Client: The target is the T9SS type A sorting domain-containing protein from Flavobacterium.

Target sequence: MNRTQVNTNFYTIYPNPSNNIVNIDLKDQENQPEKRATITGELFDMMGQSKSKVEISNNKATFSVRGLNKGIYVLKIHINDKVESHQIAVE

Starting nanobody, numbered sequentially: QVQLQESGGGLVQPGGSLRLSCAASGRTSNIVTISWFRQAPGKEREFVAVAFLGPDFTFYADSVQGRFTVSRDDAKNTVYLQMNSLKPEDTAVYYCAIIRRGVNGDFELYWGQGTQVTVSS

In silico complex, binder last:
């Protein structure tokens, strides 16, 4: 299970773990998605159920994890027809 | 594709210990998260523990914090759940699950078949 992985993600997600609000922010100002890209985020539980959906504008978004069961979730950020995935711990 | 096989379940008395194993085979590169869930009869599957492989971080359900420990043996592609001070409430089928990063940056989720743990006098 020990593999070197190149991470080309545009966004950083914090706090992680979270019990309230999760932020999506641009990780590096010099590495941005295409101007005018349609960028959305969607949070799934480990059973594949969608729990939240958000539009990412100006390389920023927030969403709430309040009320979600403690555990592990997958945030999928769609940048036009590409996808960037993150694991989110909810406490 | 990834195949997950749990083992190490069984019958144990309250206060006892068990170590569960989850052996991964197949396309095991790019695993980012290994987790344990459990399901008791008549209840929904619930989170137990997770190990993040990148940041090397572990995170536990409140009900098992301080009693359960996740560890791994990367050479064997195996993750362990050490369960100490077991209680009847820990009786469940235990599942391991992984998140794997696919070539397009999407996450792939895989589940094992489960191993029964019974804590009873």
């Amino acid at each position: 299970m020990n593999r070197t992985q190149v991470n080309t993600n545009f966004y950083t997600i914090y706090p992680n773990p979270s019990n309230n609000i999760v932020n999506i922010d641009l990780k590096d100002q010099e590495n941005q998605p295409e101007k005018r890209a349609t960028i959305t985020g969607e949070l799934f539980d480990m059973m594949g159920q969608s729990k939240s959906k958000v539009e990412i504008s100006n390389n920023k978004a927030t969403f709430s994890v309040r009320g979600l069961n403690k555990g592990i979730y997958v945030l999928k950020i769609h940048i036009n027809d590409k996808v960037e995935s993150h694991q989110i711990a909810v406490e | 594709q990834v195949q997950l096989q749990e083992s190490g379940g069984g019958l144990v008395q309250p206060g006892g210990s068990l170590r569960l194993s989850c052996a991964a085979s197949g396309r095991t590169s790019n695993i980012v998260t290994i987790s344990w869930f459990r399901q008791a009869p008549g209840k929904e599957r619930e989170f137990v523990a997770v190990a993040f492989l990148g940041p090397d971080f572990t995170f536990y359900a409140d009900s098992v914090q301080g009693r359960f420990t996740v560890s791994r043996d990367d050479a064997k592609n195996t993750v362990y759940l050490q369960m100490n001070s077991l209680k009847p409430e820990d009786t469940a089928v235990y599942y391991c699950a992984i998140i794997r990063r696919g070539v397009n940056g999407d996450f792939e989720l895989y589940w094992g078949q489960g191993t029964q743990v019974t804590v009873s006098s």

Consultant: All structures and binding outcomes here are computed predictions, with no affinity measurements behind them.

Client: Give me a call on V32F in the binder: keep, cut, or indifferent?

Consultant: Cut; predicted binding worsens sharply. V32, in CDR1, only grazes the target's Q87, and with phenylalanine the complex has no reliable pose. The ring may be too bulky here. The starting sequence remains our template, the best design so far.

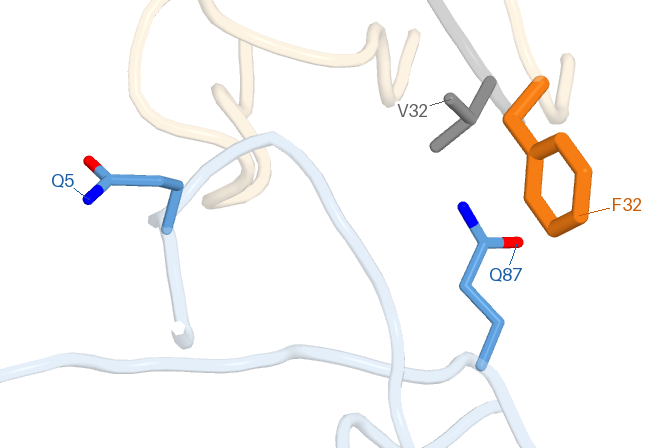
V32F near the target's Q5 and Q87, with the old side chain gray, the new one orange and target residues blue. Here and below, any dashes link polar atoms that lie close in one sampled model; the discussion ignores those that don't recur across predictions.

Client: I'm thinking about F107Y for the binder. Worth it?

Consultant: Probably not; binding is predicted to fall steeply. In CDR3, either ring lies against the target's V74, S85, H86 and Q87, with a backbone hydrogen bond to S85. The binder's F47 loses the target's I72, but the contacts hardly explain so large a drop.

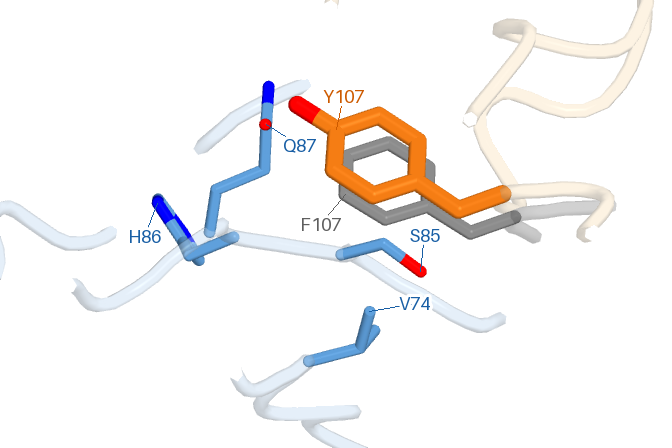
F107Y beside the target's V74, S85, H86 and Q87.

Client: How is the thermodynamic favourability of binding affected by V50T?

Consultant: It is predicted to go up. Threonine keeps valine's branched shape and its contact from CDR2 to the target's I72, while the binder's F59 gains contacts with the target's G71 and I72. The benefit may come from how the neighbours settle. The V50T design becomes the template.

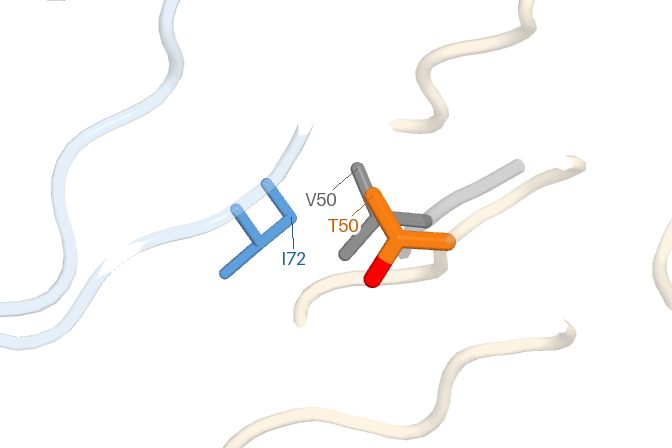
V50T next to the target's I72.

Client: Keep, cut, or indifferent on L109M?

Consultant: Indifferent; predicted binding is about flat. L109, in CDR3, rests on the target's M46. Methionine does too, and both it and the binder's I99 now reach the target's V74. One flexible hydrophobic side chain seems about as good as the other, so the template keeps leucine.

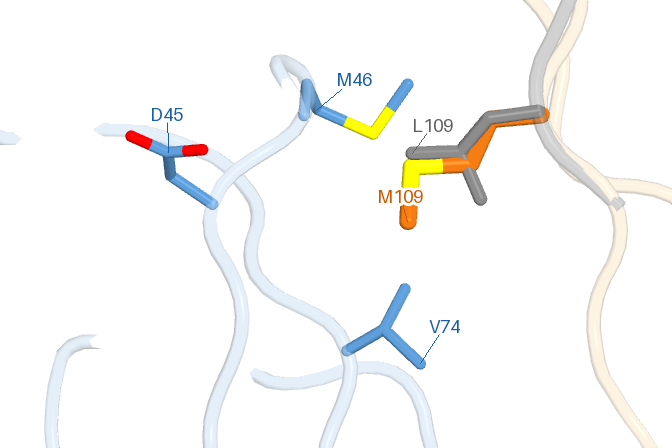
L109M with the target's D45, M46 and V74.

Client: Is L109N worth making?

Consultant: Probably not; a large loss of binding is predicted. Leucine's contact with the target's M46 gives way to a complex that cannot be placed with confidence. Asparagine is close in size but polar, which suggests this spot needs a nonpolar side chain.

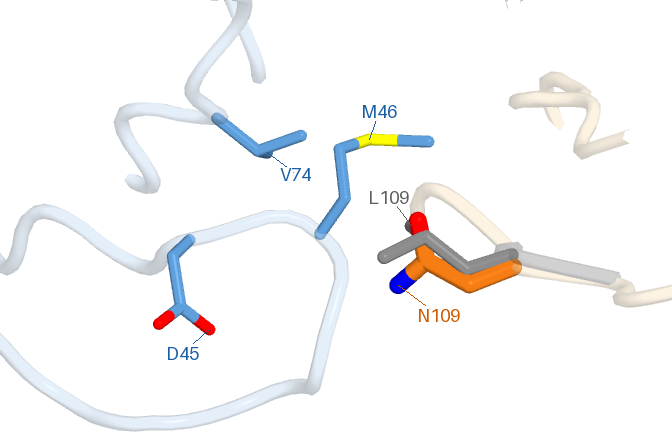
L109N laid onto the template's pose, near the target's D45, M46 and V74.

Client: What does F59L do to the favourability of binding?

Consultant: It goes up in the prediction. F59, in CDR2, spreads across the target's K70, G71, I72, A89, V90 and E91, whereas leucine touches only K70 and G71. Elsewhere, the binder's I31 and I34 pick up the target's M1, and its T33 picks up the target's I72. The smaller residue may let CDR1 seat better. The template now carries V50T and F59L.

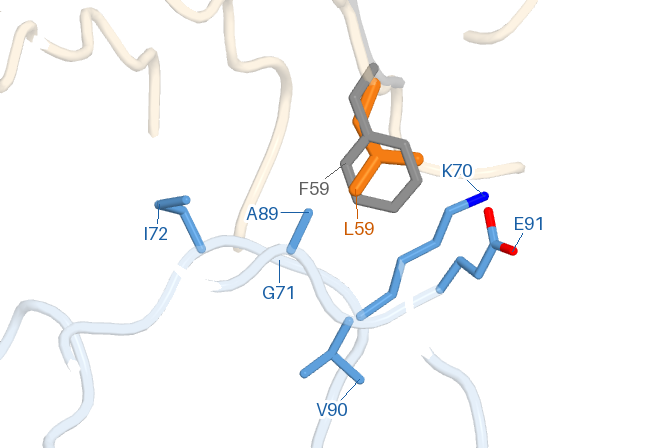
F59L among the target's K70, G71, I72, A89, V90 and E91.

Client: Give me a call on L53Q.

Consultant: Cut; modelled binding worsens. L53, in CDR2, makes a backbone hydrogen bond to the target's R3, while glutamine holds no lasting contact. The binder's I31 and I34 also leave the target's M1, and its F57 leaves A89. Since the lost bond uses the backbone, leucine probably helps by positioning the loop.

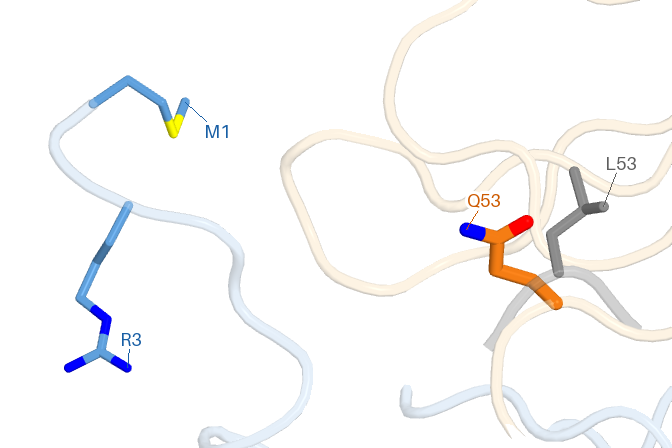
L53Q near the target's M1 and R3.

Client: I'm thinking about I31S. Worth it?

Consultant: Probably not; binding is expected to fall a long way. I31, in CDR1, leans on the target's M1, and serine finds no stable partner. The binder's I34, T33 and F57 also lose the target's M1, I72 and A89, respectively. A small polar residue likely cannot replace that hydrophobic contact.

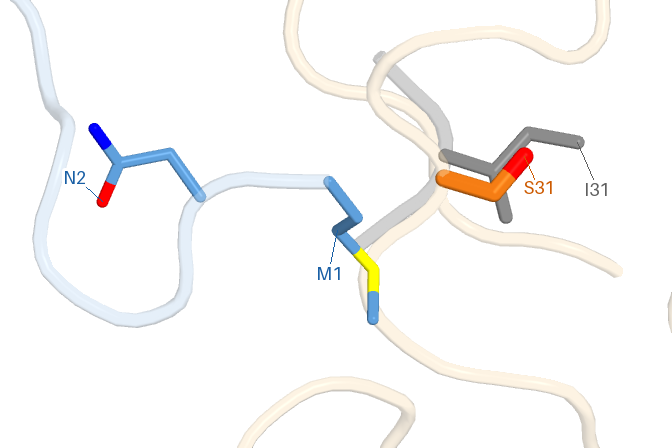
I31S beside the target's M1 and N2.

Client: How is the favourability of binding affected by L59V?

Consultant: It is predicted to go down sharply. Leucine sits against the target's K70 and G71; valine merely brushes P17, K70 and A89. The binder's T33 trades the target's I72 for Q87, and its I31 and F57 lose M1 and A89. Valine may be too short, or branch too near the backbone.

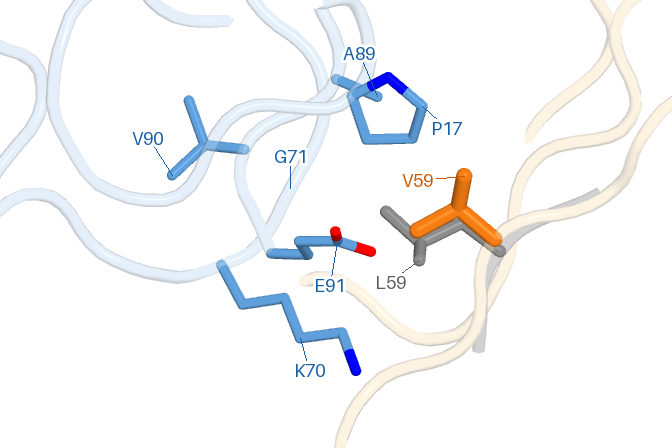
L59V with the target's P17, K70, G71 and A89.

Client: Keep, cut, or indifferent on F107L?

Consultant: Cut; predicted binding weakens. Leucine still touches the target's V74, S85, H86 and Q87, but the backbone hydrogen bond to S85 goes. The pose shifts, and the binder's I31, I34 and D74 lose contacts with the target's M1. Phenylalanine's flat ring may hold CDR3 in place along this strand.

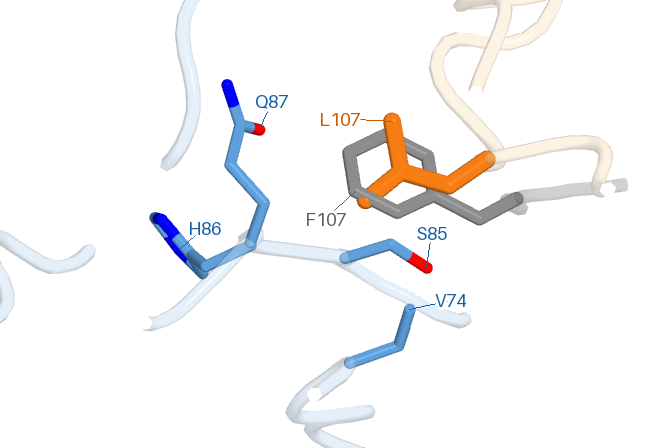
F107L against the target's V74, S85, H86 and Q87.

Client: Would L59I be worth it?

Consultant: Probably not; the predicted loss is large. Isoleucine keeps the target's G71 but gives up K70. The binder's I34 and D74 lose contacts with the target's M1, and its F57 loses A89. Isoleucine matches leucine in size, so the early branching it shares with valine is the likelier problem.

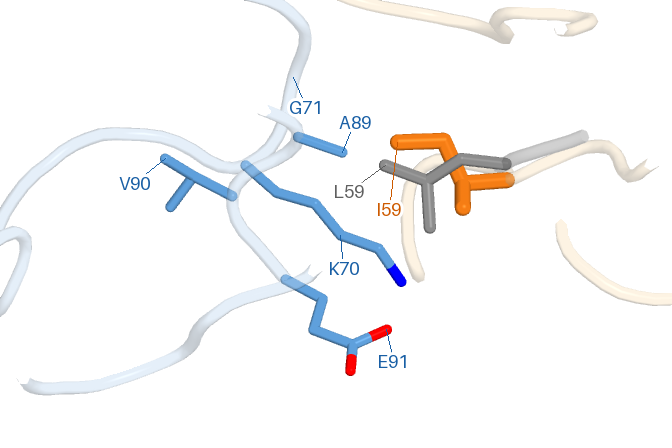
L59I near the target's K70, G71 and A89.

Client: And the favourability of binding with F57W?

Consultant: It is computed to go down. Either ring at this CDR2 position covers the target's P17 and A89, yet with tryptophan the binder's I31, I34 and D74 lose contacts with the target's M1. The larger ring may nudge the binder away, though the local contacts show no cause.

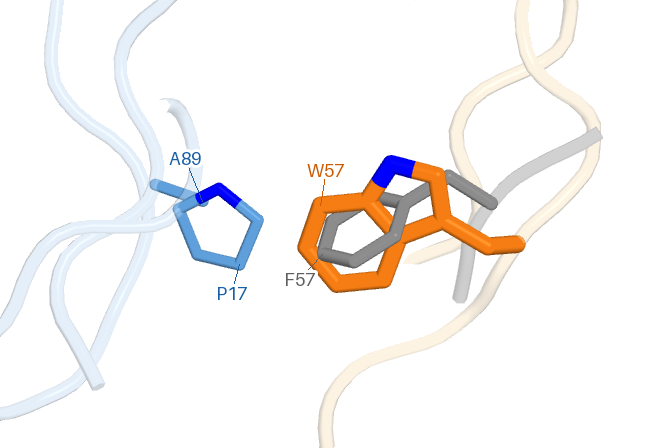
F57W beside the target's P17 and A89.

Client: What's your call on D106Q?

Consultant: Cut; predicted binding is much worse. D106, in CDR3, forms a salt bridge with the target's K76, hydrogen bonds to S85 and touches V83. Glutamine keeps only V83, and the binder's I31 and I34 lose the target's M1 while F57 loses A89. A short, negatively charged side chain appears important opposite that lysine.

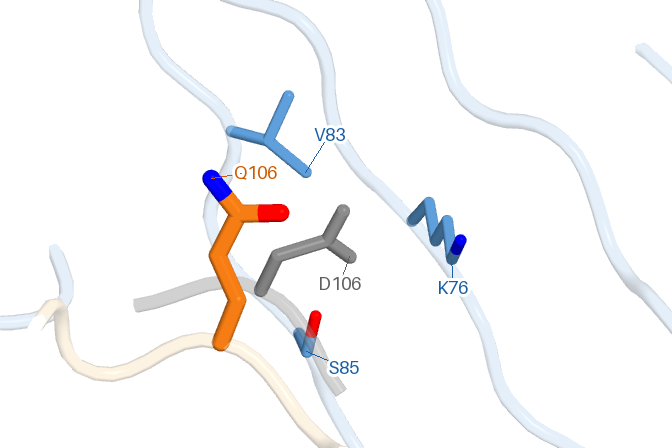
D106Q with the target's K76, V83 and S85.

Client: I'm considering D106W. Worth it?

Consultant: Probably not; binding is predicted to drop heavily. Aspartate's links to the target's K76, V83 and S85 give way to no dependable pose at all. Tryptophan removes the charge, as glutamine does, and its bulk may add to the trouble.

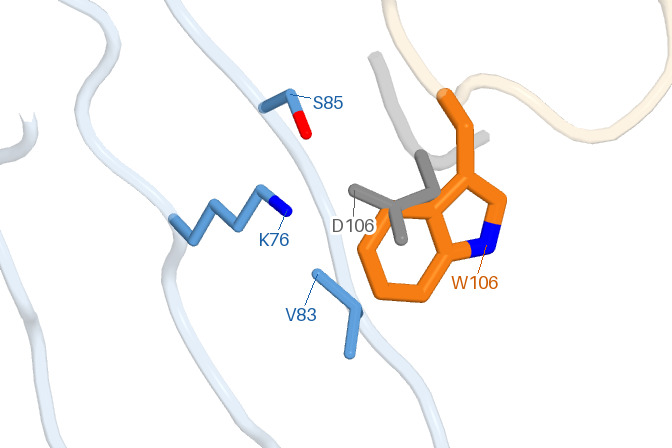
D106W near the target's K76, V83 and S85.

Client: How does F107T affect the favourability of binding?

Consultant: It goes far down in the prediction. Phenylalanine spans the target's V74 and S85 through Q87, while threonine leaves the binding mode uncertain. It is probably too small and polar to cover that surface. With tyrosine and leucine also faring worse, the fit here looks specific.

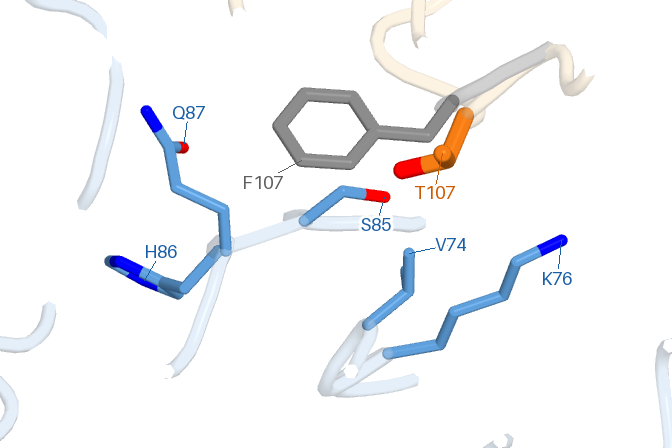
F107T laid onto the template's pose, near the target's V74, K76, S85, H86 and Q87.

Client: Give me a call on L109F.

Consultant: Cut; modelled binding worsens. Phenylalanine keeps leucine's contact with the target's M46 and adds V74, while the binder's F57 loses the target's A89. Methionine reaches V74 without a penalty, so the rigid ring may be what fits poorly.

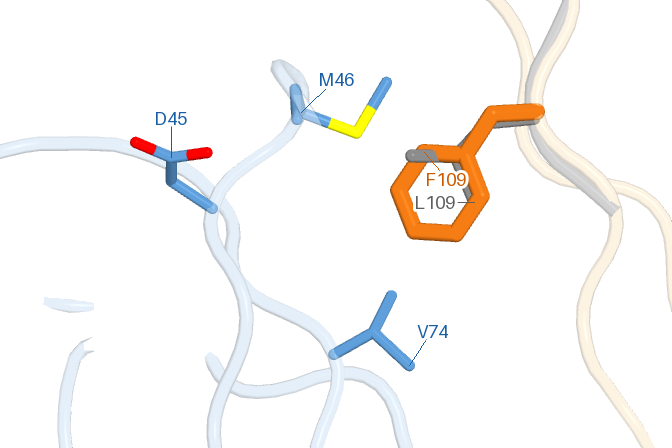
L109F with the target's D45, M46 and V74.

Client: Is I31E worth it?

Consultant: Probably not; a steep fall in binding is expected. Glutamate loses isoleucine's contact with the target's M1 and settles on nothing else. The binder's I34 leaves M1 too, and its D74 loses hydrogen bonds to that residue's backbone, although T33 gains one to the target's Q87. As with serine, a polar residue seems ill suited to facing methionine.

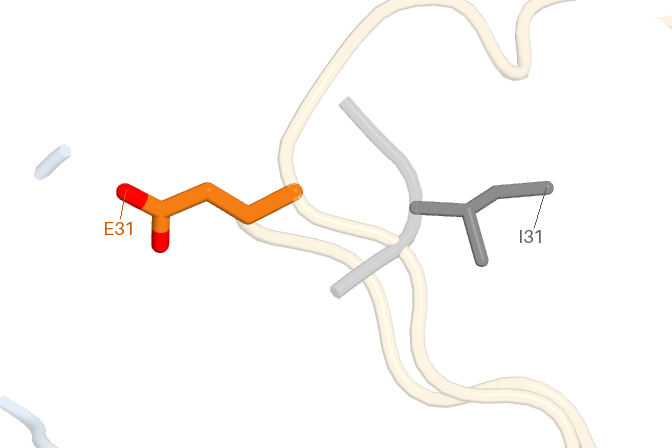
I31E with the old binder laid onto the new pose, and no target residue close enough to draw.

Client: How is the favourability of binding affected by A97L?

Consultant: It is predicted to go down. A97, at the base of CDR3, scarcely reaches the target's M46, and leucine makes firm contact. But the binder's W111 loses its hydrogen bond to the backbone of M46, and F107 loses its backbone bond to the target's S85. The binder's T33 trades the target's I72 for a hydrogen bond to Q87. The added bulk probably displaces well-placed neighbours.

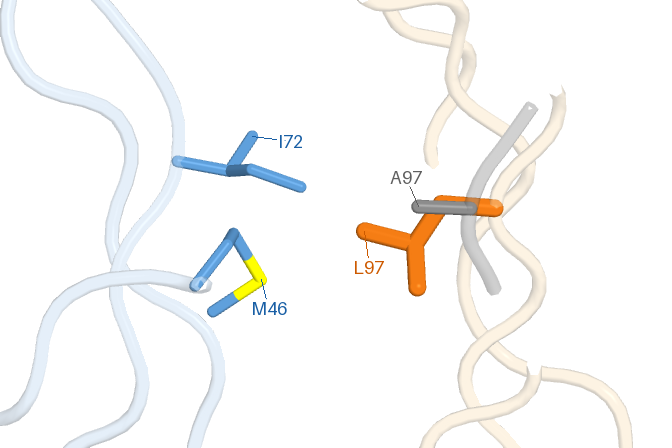
A97L beside the target's M46 and I72.

Client: Which design comes out best overall?

Consultant: The template with V50T and F59L, which has a confidently modelled interface and is predicted to bind far better than the start.

Its sequence: QVQLQESGGGLVQPGGSLRLSCAASGRTSNIVTISWFRQAPGKEREFVATAFLGPDFTLYADSVQGRFTVSRDDAKNTVYLQMNSLKPEDTAVYYCAIIRRGVNGDFELYWGQGTQVTVSS

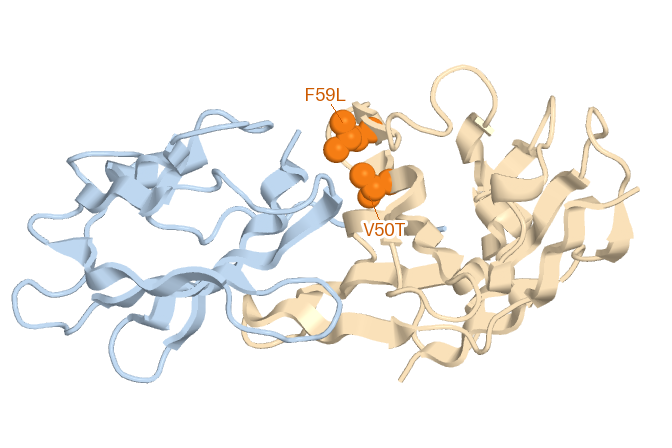
The final complex, with the target pale blue, the binder pale orange and the side chains that differ from the start as orange spheres.

Client: So what does this target want from a binder?

Consultant: The predictions favour nonpolar surfaces of the right shape, with a few polar anchors. In CDR3, they favour phenylalanine at 107 across the target's V74 and S85 to Q87, and aspartate at 106 facing K76 and S85. The target's M46 is surrounded by the binder's F37, I99, W111 and position 109, where leucine or methionine serves.

In CDR2, they favour threonine at 50 against the target's I72, leucine at 53 near R3, phenylalanine at 57 over P17 and A89, and leucine at 59 against K70 and G71. The binder's framework D62 also pairs with K70, though no substitution tests it. In CDR1, isoleucine at 31 is preferred opposite the target's M1, a contact that many of the weaker designs lose.

The predictions argue against polar residues at binder positions 31, 53 and 109, valine or isoleucine at 59, and removing the charge at 106. They also discourage extra bulk at 32, 57 and 97, a ring at 109, and even an added hydroxyl at 107. A side chain that touches more of this target is not necessarily favoured, so judge each substitution by how the whole interface settles.